The target is a bacterial DinB family protein, and the binder is a small protein of 79 residues.

Target sequence: MKELADSIAQLRSTIPTLQGMLGSVGEDEWNWHPKPEAWSILDVVNHLADEERVDFRVRLDLTLHQPEKDWPGIDPEGAVKNDLYQNRSLQEALDDFVAERERSLQWLETLNKPDWSSTHTHPLFGSMQAGTLMASWVGHDLLHLRQIARLRWDFLAQQVAPFSLRYAGDW

Starting binder sequence: MRARYKRSALAGTPEFEELVQLVIEAIERSADNPDPNSNGDLLDFADYQIKKIAKEKGFKVDPADVFFELLDRGVIKEL

Structure prediction before any mutation:
Amino acid sequence: MKELADSIAQLRSTIPTLQGMLGSVGEDEWNWHPKPEAWSILDVVNHLADEERVDFRVRLDLTLHQPEKDWPGIDPEGAVKNDLYQNRSLQEALDDFVAERERSLQWLETLNKPDWSSTHTHPLFGSMQAGTLMASWVGHDLLHLRQIARLRWDFLAQQVAPFSLRYAGDW
Amino acid sequence: MRARYKRSALAGTPEFEELVQLVIEAIERSADNPDPNSNGDLLDFADYQIKKIAKEKGFKVDPADVFFELLDRGVIKEL
């Protein structure tokens, strides 16, 4: 119970965190790719919105309530290669993420004493407990926040040439 | 699961080895997109890429054989 409330609070806090980190990001920056095959900031936010819909909420629900049922397959890059996602603004992608996160938070608040030890054994990936999925959901936010911070650092480093970021340090 | 997995007769063929290498290359090209430490995304990506490339090339492989080879090589990690 308390652990679920802490997880909900952390997942909720990602909304203002992303809004704050991305509030000054213009179109040149959000569309910027550090390498041709690397994701832009827009791609990361699109991925977060899509993963909210198809991954964590779905797989946690299955693991808690139908642990024997196979997980649907996911293409984690499919959303970022979708023309609809690629042609929208950063604000539109962020709004999509926020809407999906609010749905996730509302759903999590309906859980009554969930069995965190409930386990799905995926034929390829191995065994996963609901508690590890819940924790990994929170951690997944942090990994992508780090990724966004790295993208902003890399873009800034390019923009300030011939000056550098070396006084701040290295990434 | 992994320790008890028995490979099919399709493992170890030239097509099997080519598919393993193509998937490793796809993973290496995508390394900057998912954080290298994002294990869940990497497992889904690997599973998806194995099936996609095998279909595109018409390779006769068991996708599970390739997935477990990637685990054995340490390219991907179990949950």

Every structure and every outcome below is a computer model's prediction, and none has been tested at the bench.

## Trial 1: position 44

Residue 44 of the binder sits on its second helix. Is this binder a worse binder after D44Y than the running best, here the starting design, is?

Yes, it is predicted to bind worse, so D44 stays. The binder's D44 forms a salt bridge with the target's R59 and packs against I74, P76 and F125, although the target's D55, also negative, is close by. With Y44 the modelled complex is too uncertain to read contacts from. A likely problem is size: tyrosine is much bulkier than aspartate and lacks its charge.

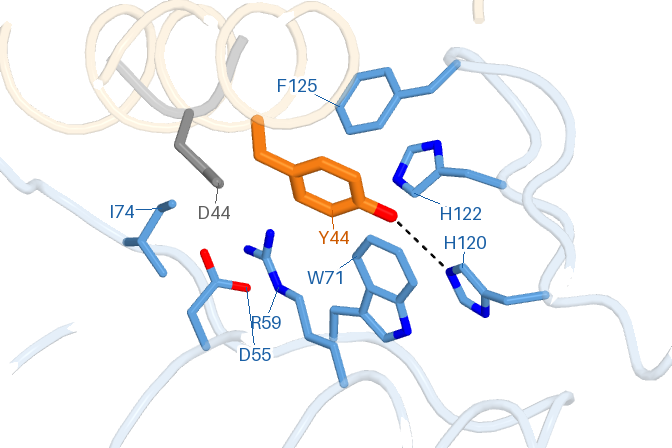
Close-up of D44Y, with the old side chain in gray, the new one in orange and target residues, including D55, R59 and F125, in blue. Only one of the repeated predictions is pictured each time, with dashes for its possible hydrogen bonds; the discussion ignores those that don't recur across predictions.

## Trial 2: position 29

True or false: with R29K, on the binder's first helix, the binder no longer binds the target as well as the running best.

False; it is predicted to bind about as well, and the running best is unchanged. The binder's R29 only grazes the target's E37, and K29 does the same. Both side chains are long and positively charged, which probably makes them interchangeable at such a light contact.

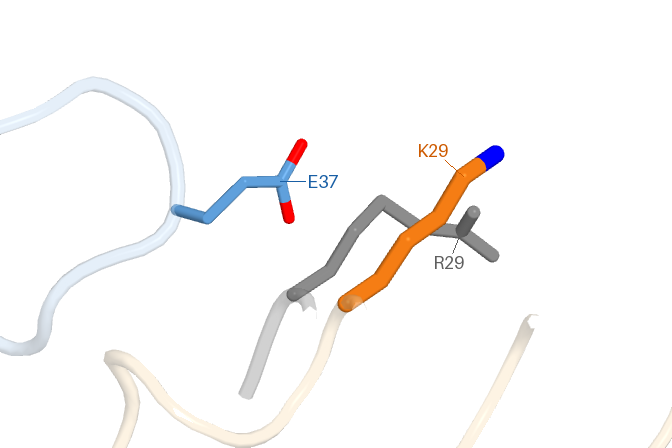
Close-up of R29K beside the target's E37.

## Trial 3: position 35

Position 35 lies in the loop after the binder's first helix. Does the D35P variant still hold onto the target as well as before?

Yes, just as well, by prediction, though the running best stays as it was. The binder's D35 makes a salt bridge with the target's R146 and packs against L143. P35 loses both and only brushes H144 and Q147. The contacts don't explain why so little changes; perhaps this salt bridge adds little to binding.

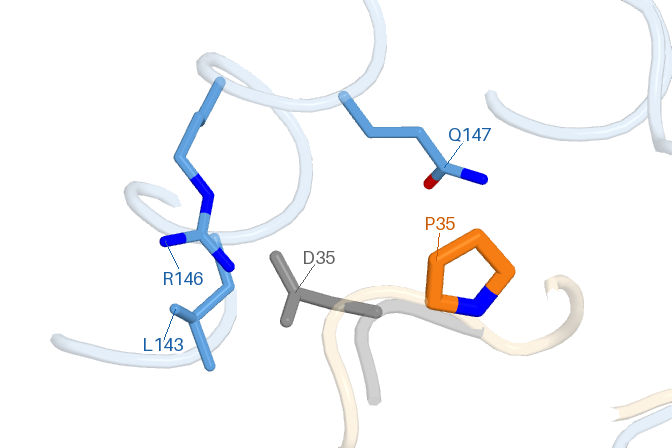
Close-up of D35P, with the target's L143, R146 and Q147.

## Trial 4: position 44 again

Does D44H favour binding or disfavour it?

It disfavours it, and the predicted loss is large, so D44 remains. As before, what is at stake is the salt bridge to the target's R59 and the packing on I74, P76 and F125. The model gives no reliable placement for H44, so its new contacts can't be described. Histidine, like tyrosine, is a bulkier ring without aspartate's negative charge, which may be what this spot tolerates poorly.

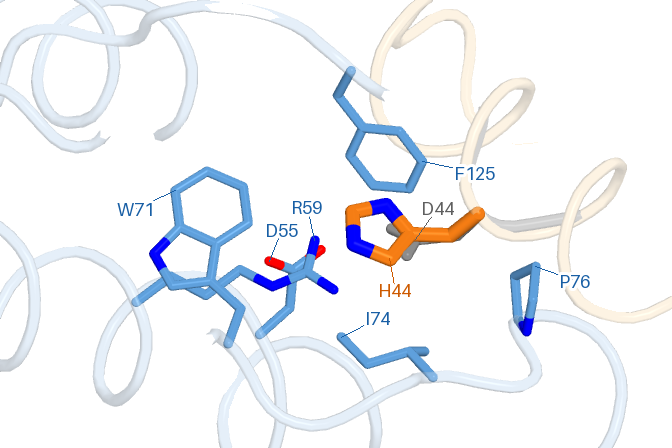
Close-up of D44H, laid onto the earlier design's pose, with the target's D55, R59, I74, P76 and F125.

## Trial 5: positions 41, 48, 67 and 68

Four mutations arrive together: D41Q and Y48L on the binder's second helix, F67N and F68L on its third. Is this binder a worse binder after them than the running best is?

Yes, it is predicted to bind worse, and none of the four is kept. In the running best, D41 sits near the target's acidic E51 and D55, Y48 packs on D75, F67 covers L124 and F125, and F68 covers L124. The variant's pose is too uncertain to show what replaces these contacts. Swapping F67 for polar asparagine could plausibly hurt beside such greasy residues, but the trial can't single out one mutation.

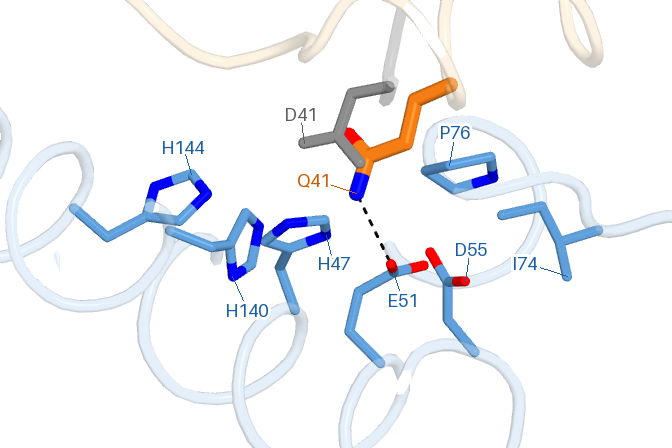
Close-up of D41Q, with the target's H47, E51, D55, H140 and H144 among the residues drawn.

## Trial 6: position 34

True or false: with P34F, in the loop after the first helix, the binder no longer binds the target as well as the running best.

False; it is predicted to bind better, and F34 is carried forward. P34 merely skims the target's Q147, whereas F34 packs against W39, P76 and E77. Nearby, the binder's S30 gains a hydrogen bond to E77. There are costs: D47 shifts from F125 to L124, and L79 loses a backbone hydrogen bond with F125. The large aromatic ring probably pays for these by covering more of the target's surface.

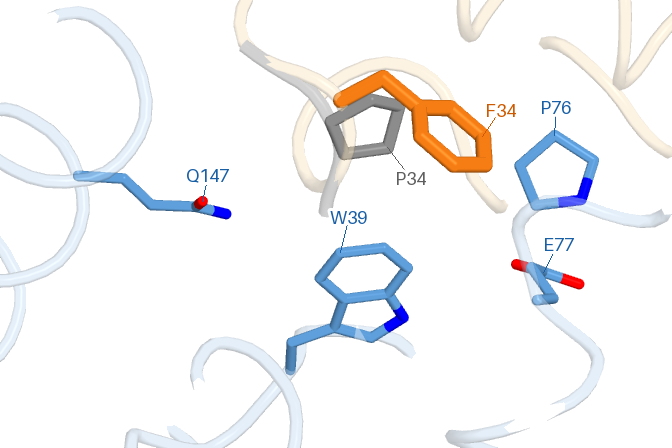
Close-up of P34F, with the target's W39, P76, E77 and Q147.

## Trial 7: position 67

Does the F67Y variant, changed on the binder's third helix, still hold onto the target as well as before?

No, it is predicted to hold on less well, so F67 stays. The listed contacts don't show why: phenylalanine and tyrosine both pack on the target's L124 and F125. The one chemical difference is tyrosine's added hydroxyl, a polar group that may be unwelcome against two greasy neighbours.

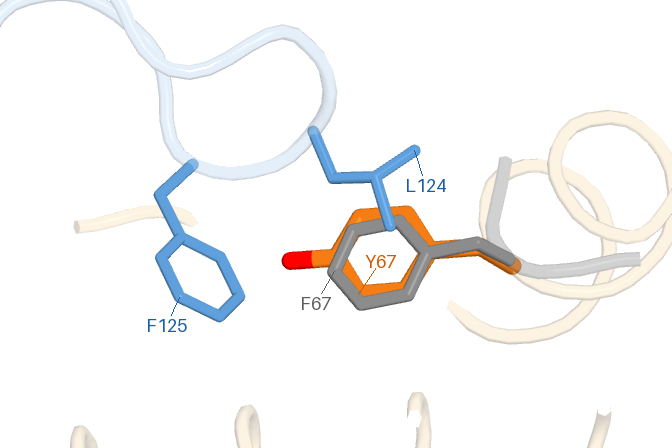
Close-up of F67Y against the target's L124 and F125.

## Trial 8: position 48

Does Y48L, on the second helix, favour binding or disfavour it?

It disfavours it, according to the model, and Y48 is retained. Both side chains pack on the target's D75. Around them, the binder's F45 loses its contact with P76 and D47 moves from L124 back to F125, while D41 gains P76 and L79 gains W71. Leucine has no polar group to offer the acidic D75, which may be why tyrosine suits the spot better.

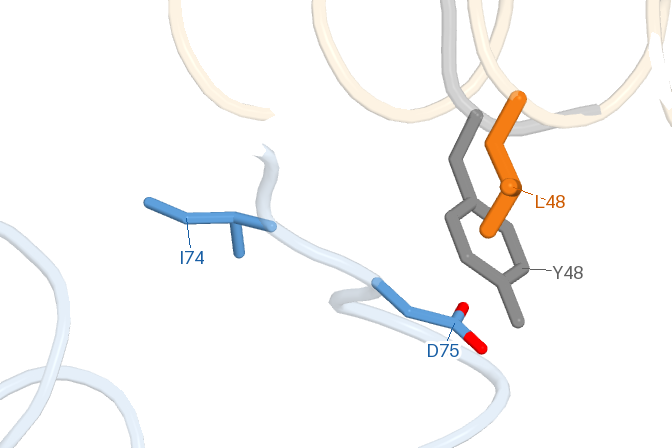
Close-up of Y48L, with the target's I74 and D75.

## Trial 9: positions 41, 43, 44 and 47

All four mutations fall on the second helix: D41E, L43A, D44N and D47E. Is this binder a worse binder after them than the running best is?

No, it is predicted to bind better, and all four are carried forward. D41 already hydrogen-bonds to the target's H47 and H140; E41 adds H144 and packs on H140. N44 replaces the salt bridge to R59 with a hydrogen bond, keeps its packing on I74, P76 and F125, and no longer sets a negative charge near D55. A43 still touches F125 and E47 still touches L124. Elsewhere, the binder's N33 gains a hydrogen bond to E77 and L79 loses M128. Glutamate's extra length may help at 41, but the credit can't be divided among the four.

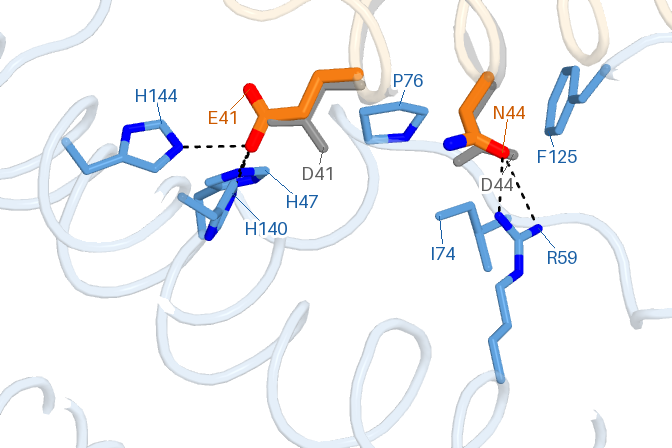
Close-up of D41E and D44N, with the target's H47, R59, H140 and H144 among the residues drawn.

## Trial 10: positions 29, 34, 44 and 61

True or false: with R29S, F34Y, N44E and V61I together, the binder no longer binds the target as well as the running best.

True; it is predicted to bind less well, and all four are dropped. Y34 keeps the target's W39 but loses P76 and E77. E44 forms a salt bridge with R59 yet gives up I74 and P76. S29 still only grazes E37, and position 61, in a loop, has no steady contact either way. The binder's N33 also loses its bond to E77, and F68 its contact with L124, while L79 regains M128. The lost packing at 34 and 44 is a reasonable suspect, though neither mutation is isolated.

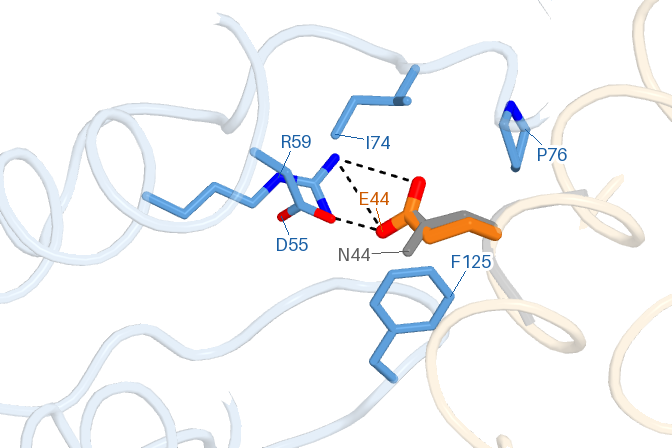
Close-up of N44E, with the target's D55, R59, I74, P76 and F125.

## Trial 11: position 33

Position 33 is near the end of the binder's first helix. Does the N33D variant still hold onto the target as well as before?

No, it is predicted to hold on less well, so N33 stays. Its side chain hydrogen-bonds to the target's backbone at E37 and W39 and to E77, and its own backbone bonds to Q147. D33 keeps only the packing on W39 and brings a negative charge close to the negative E77. That repulsion probably counts against it.

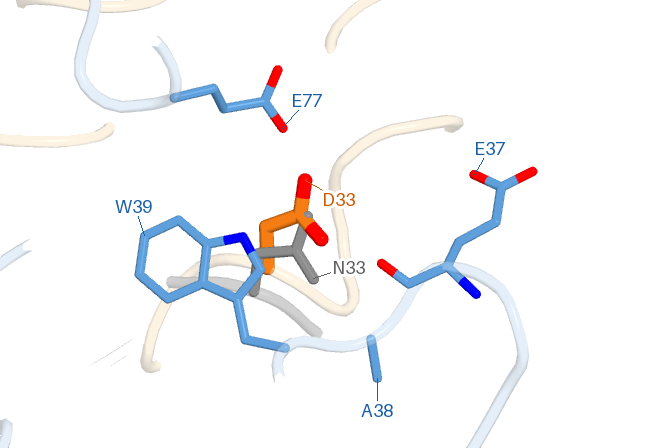
Close-up of N33D, with the target's E37, A38, W39 and E77.

## Trial 12: positions 33, 47, 64 and 67

Do N33S, E47F, A64P and F67Y, made together, favour binding or disfavour it?

They disfavour it, with a large predicted loss, and none is kept. S33 retains most of asparagine's hydrogen bonds but loses the one to the target's W39 backbone. F47 still packs on L124, P64 now packs there too, and Y67 keeps L124 and F125. The binder's F34, though unchanged, loses P76 and E77. F67Y alone was predicted to weaken binding earlier, so it may contribute; the other shares remain unknown.

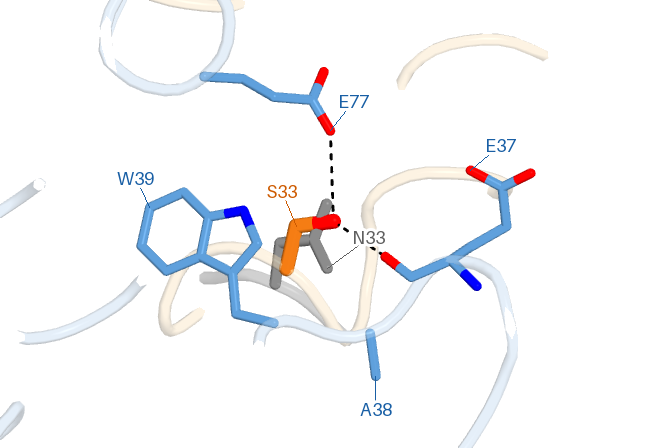
Close-up of N33S, with the target's E37, A38, W39 and E77.

## Trial 13: position 45

Is this binder a worse binder after F45L, on the second helix, than the running best is?

No, it is predicted to bind better, and L45 is carried forward. F45 packs on the target's P76 and E77; L45 keeps only P76. Meanwhile the binder's Y48 gains a hydrogen bond to D75, and F68 loses L124. Perhaps a smaller greasy side chain is enough for P76, without crowding a ring against the charged E77.

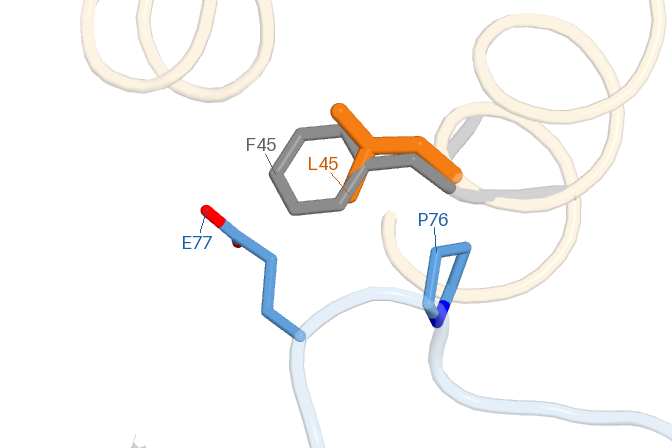
Close-up of F45L, with the target's P76 and E77.

## Trial 14: positions 33, 34, 41 and 44

True or false: with N33H, F34T, E41F and N44K together, the binder no longer binds the target as well as the running best.

True; the model expects weaker binding, and the running best stands. H33 loses the backbone bond to the target's Q147, and T34 makes no steady contact at all. F41 packs on W39, H47, P76 and E77 but gives up glutamate's hydrogen bonds to three histidines. K44 gains salt bridges with E51 and D55 while losing R59, I74 and F125. The binder's E47 gains H122 and F125. Small, polar T34 probably can't replace the phenylalanine's packing, but the trial doesn't separate the four.

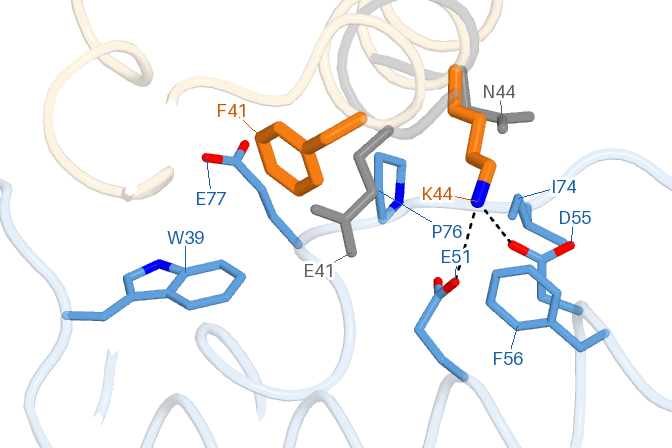
Close-up of N44K and E41F, with the target's W39, E51, D55, P76 and E77 among the residues drawn.

## Trial 15: position 17

Does the E17Y variant, changed on the first helix, still hold onto the target as well as before?

Yes, just as well, by prediction, and the running best keeps E17. Neither side chain has a steady contact with the target, which probably explains why such a large change in chemistry matters so little.

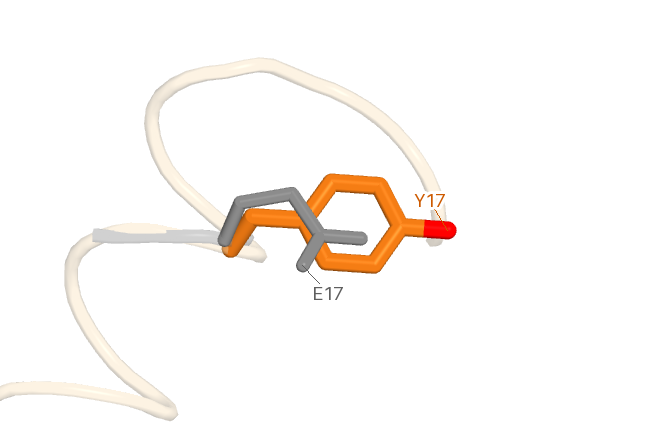
Close-up of E17Y, where no target residue is close enough to be drawn.

## Trial 16: positions 29, 47, 64 and 67

Do R29Q, E47V, A64V and F67L together favour binding or disfavour it?

They disfavour it, and the predicted drop is large, so all four are set aside. V47 packs on the target's L124 and F125, and V64 gains L124, but L67 loses F125. Q29 no longer reaches E37, and the binder's Y48 loses its hydrogen bond to D75. Leucine lacks phenylalanine's aromatic ring, which may matter at 67, yet no single mutation can be blamed.

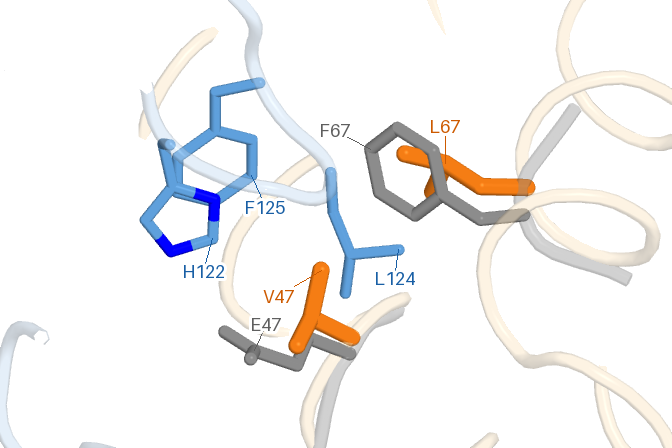
Close-up of E47V and F67L, with the target's H122, L124 and F125.

## Trial 17: position 32

Is this binder a worse binder after D32P, near the end of the first helix, than the running best is?

No, it is predicted to bind about the same, and D32 stays in the running best. D32 makes a salt bridge with the target's K35, while P32 has no steady contact. The salt bridge apparently contributes little here, though the contacts alone don't say why.

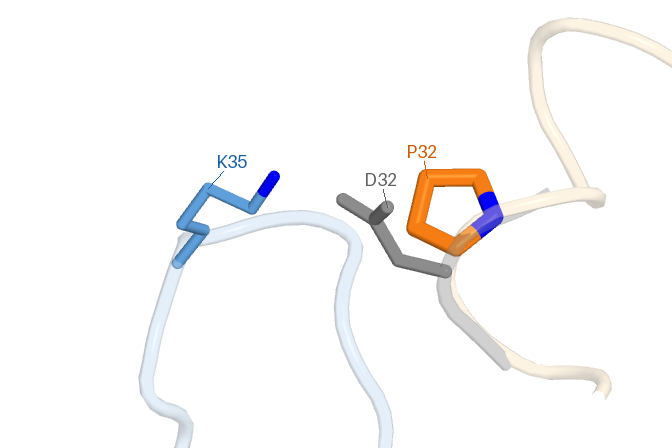
Close-up of D32P beside the target's K35.

## Trial 18: position 44 once more

True or false: with N44F, the binder no longer binds the target as well as the running best.

True; it is predicted to bind less well, and N44 is kept. F44 still packs on the target's P76 and F125, but it loses I74 and the hydrogen bond to R59. The binder's E47 gains F125. A bulky ring that can't hydrogen-bond through its side chain is probably a poor match for R59.

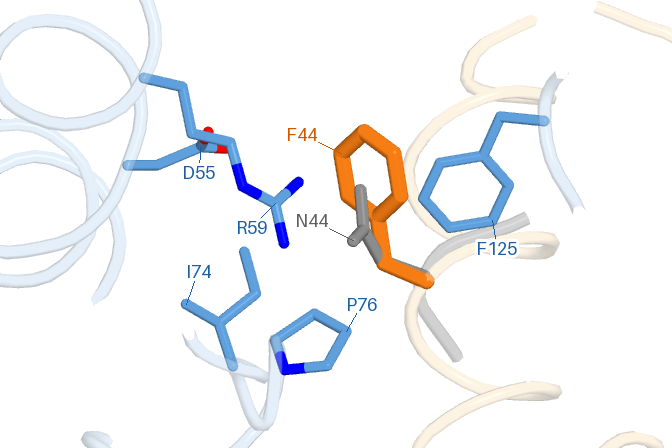
Close-up of N44F, with the target's D55, R59, I74, P76 and F125.

## What this target wants from a binder

The overall best is the design from trial 13, which carries P34F, D41E, L43A, D44N, F45L and D47E: MRARYKRSALAGTPEFEELVQLVIEAIERSADNFDPNSNGELANLAEYQIKKIAKEKGFKVDPADVFFELLDRGVIKEL

It is predicted to bind far better than the starting design.

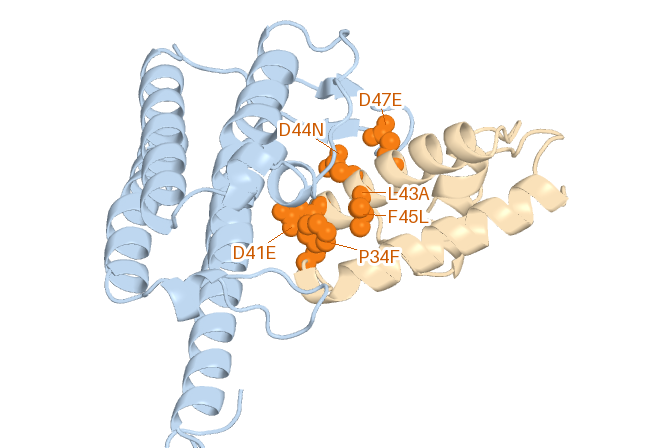
The whole final complex, with the target in pale blue, the binder in pale orange and the side chains that differ from the start as orange spheres.

The predictions favor a large aromatic at binder position 34, where phenylalanine covers the target's W39, P76 and E77. Tyrosine and threonine there appeared only in weaker combinations. Position 33 favors asparagine, which bonds to the target's backbone at E37 and W39. Aspartate alone was predicted to be worse; serine and histidine were never tested alone.

On the second helix, position 44 favors a compact polar side chain that can reach R59 while packing on I74, P76 and F125. Tyrosine, histidine and phenylalanine each did worse there alone. Glutamate at 41 suits the cluster of H47, H140 and H144, though its benefit, like those of A43, N44 and E47, came as part of a group. Leucine at 45 fits against P76, and tyrosine at 48 is preferred to leucine beside D75.

On the third helix, position 67 favors phenylalanine against L124 and F125; even tyrosine's added hydroxyl was predicted to cost binding.

The salt bridges from positions 32 and 35 look dispensable, although D35P was tried only on the starting design. Position 17 lies away from the interface and tolerates change. Above all, the predictions advise against bulky rings at 44, extra negative charge near E77, and giving up the aromatic packing at 34 and 67.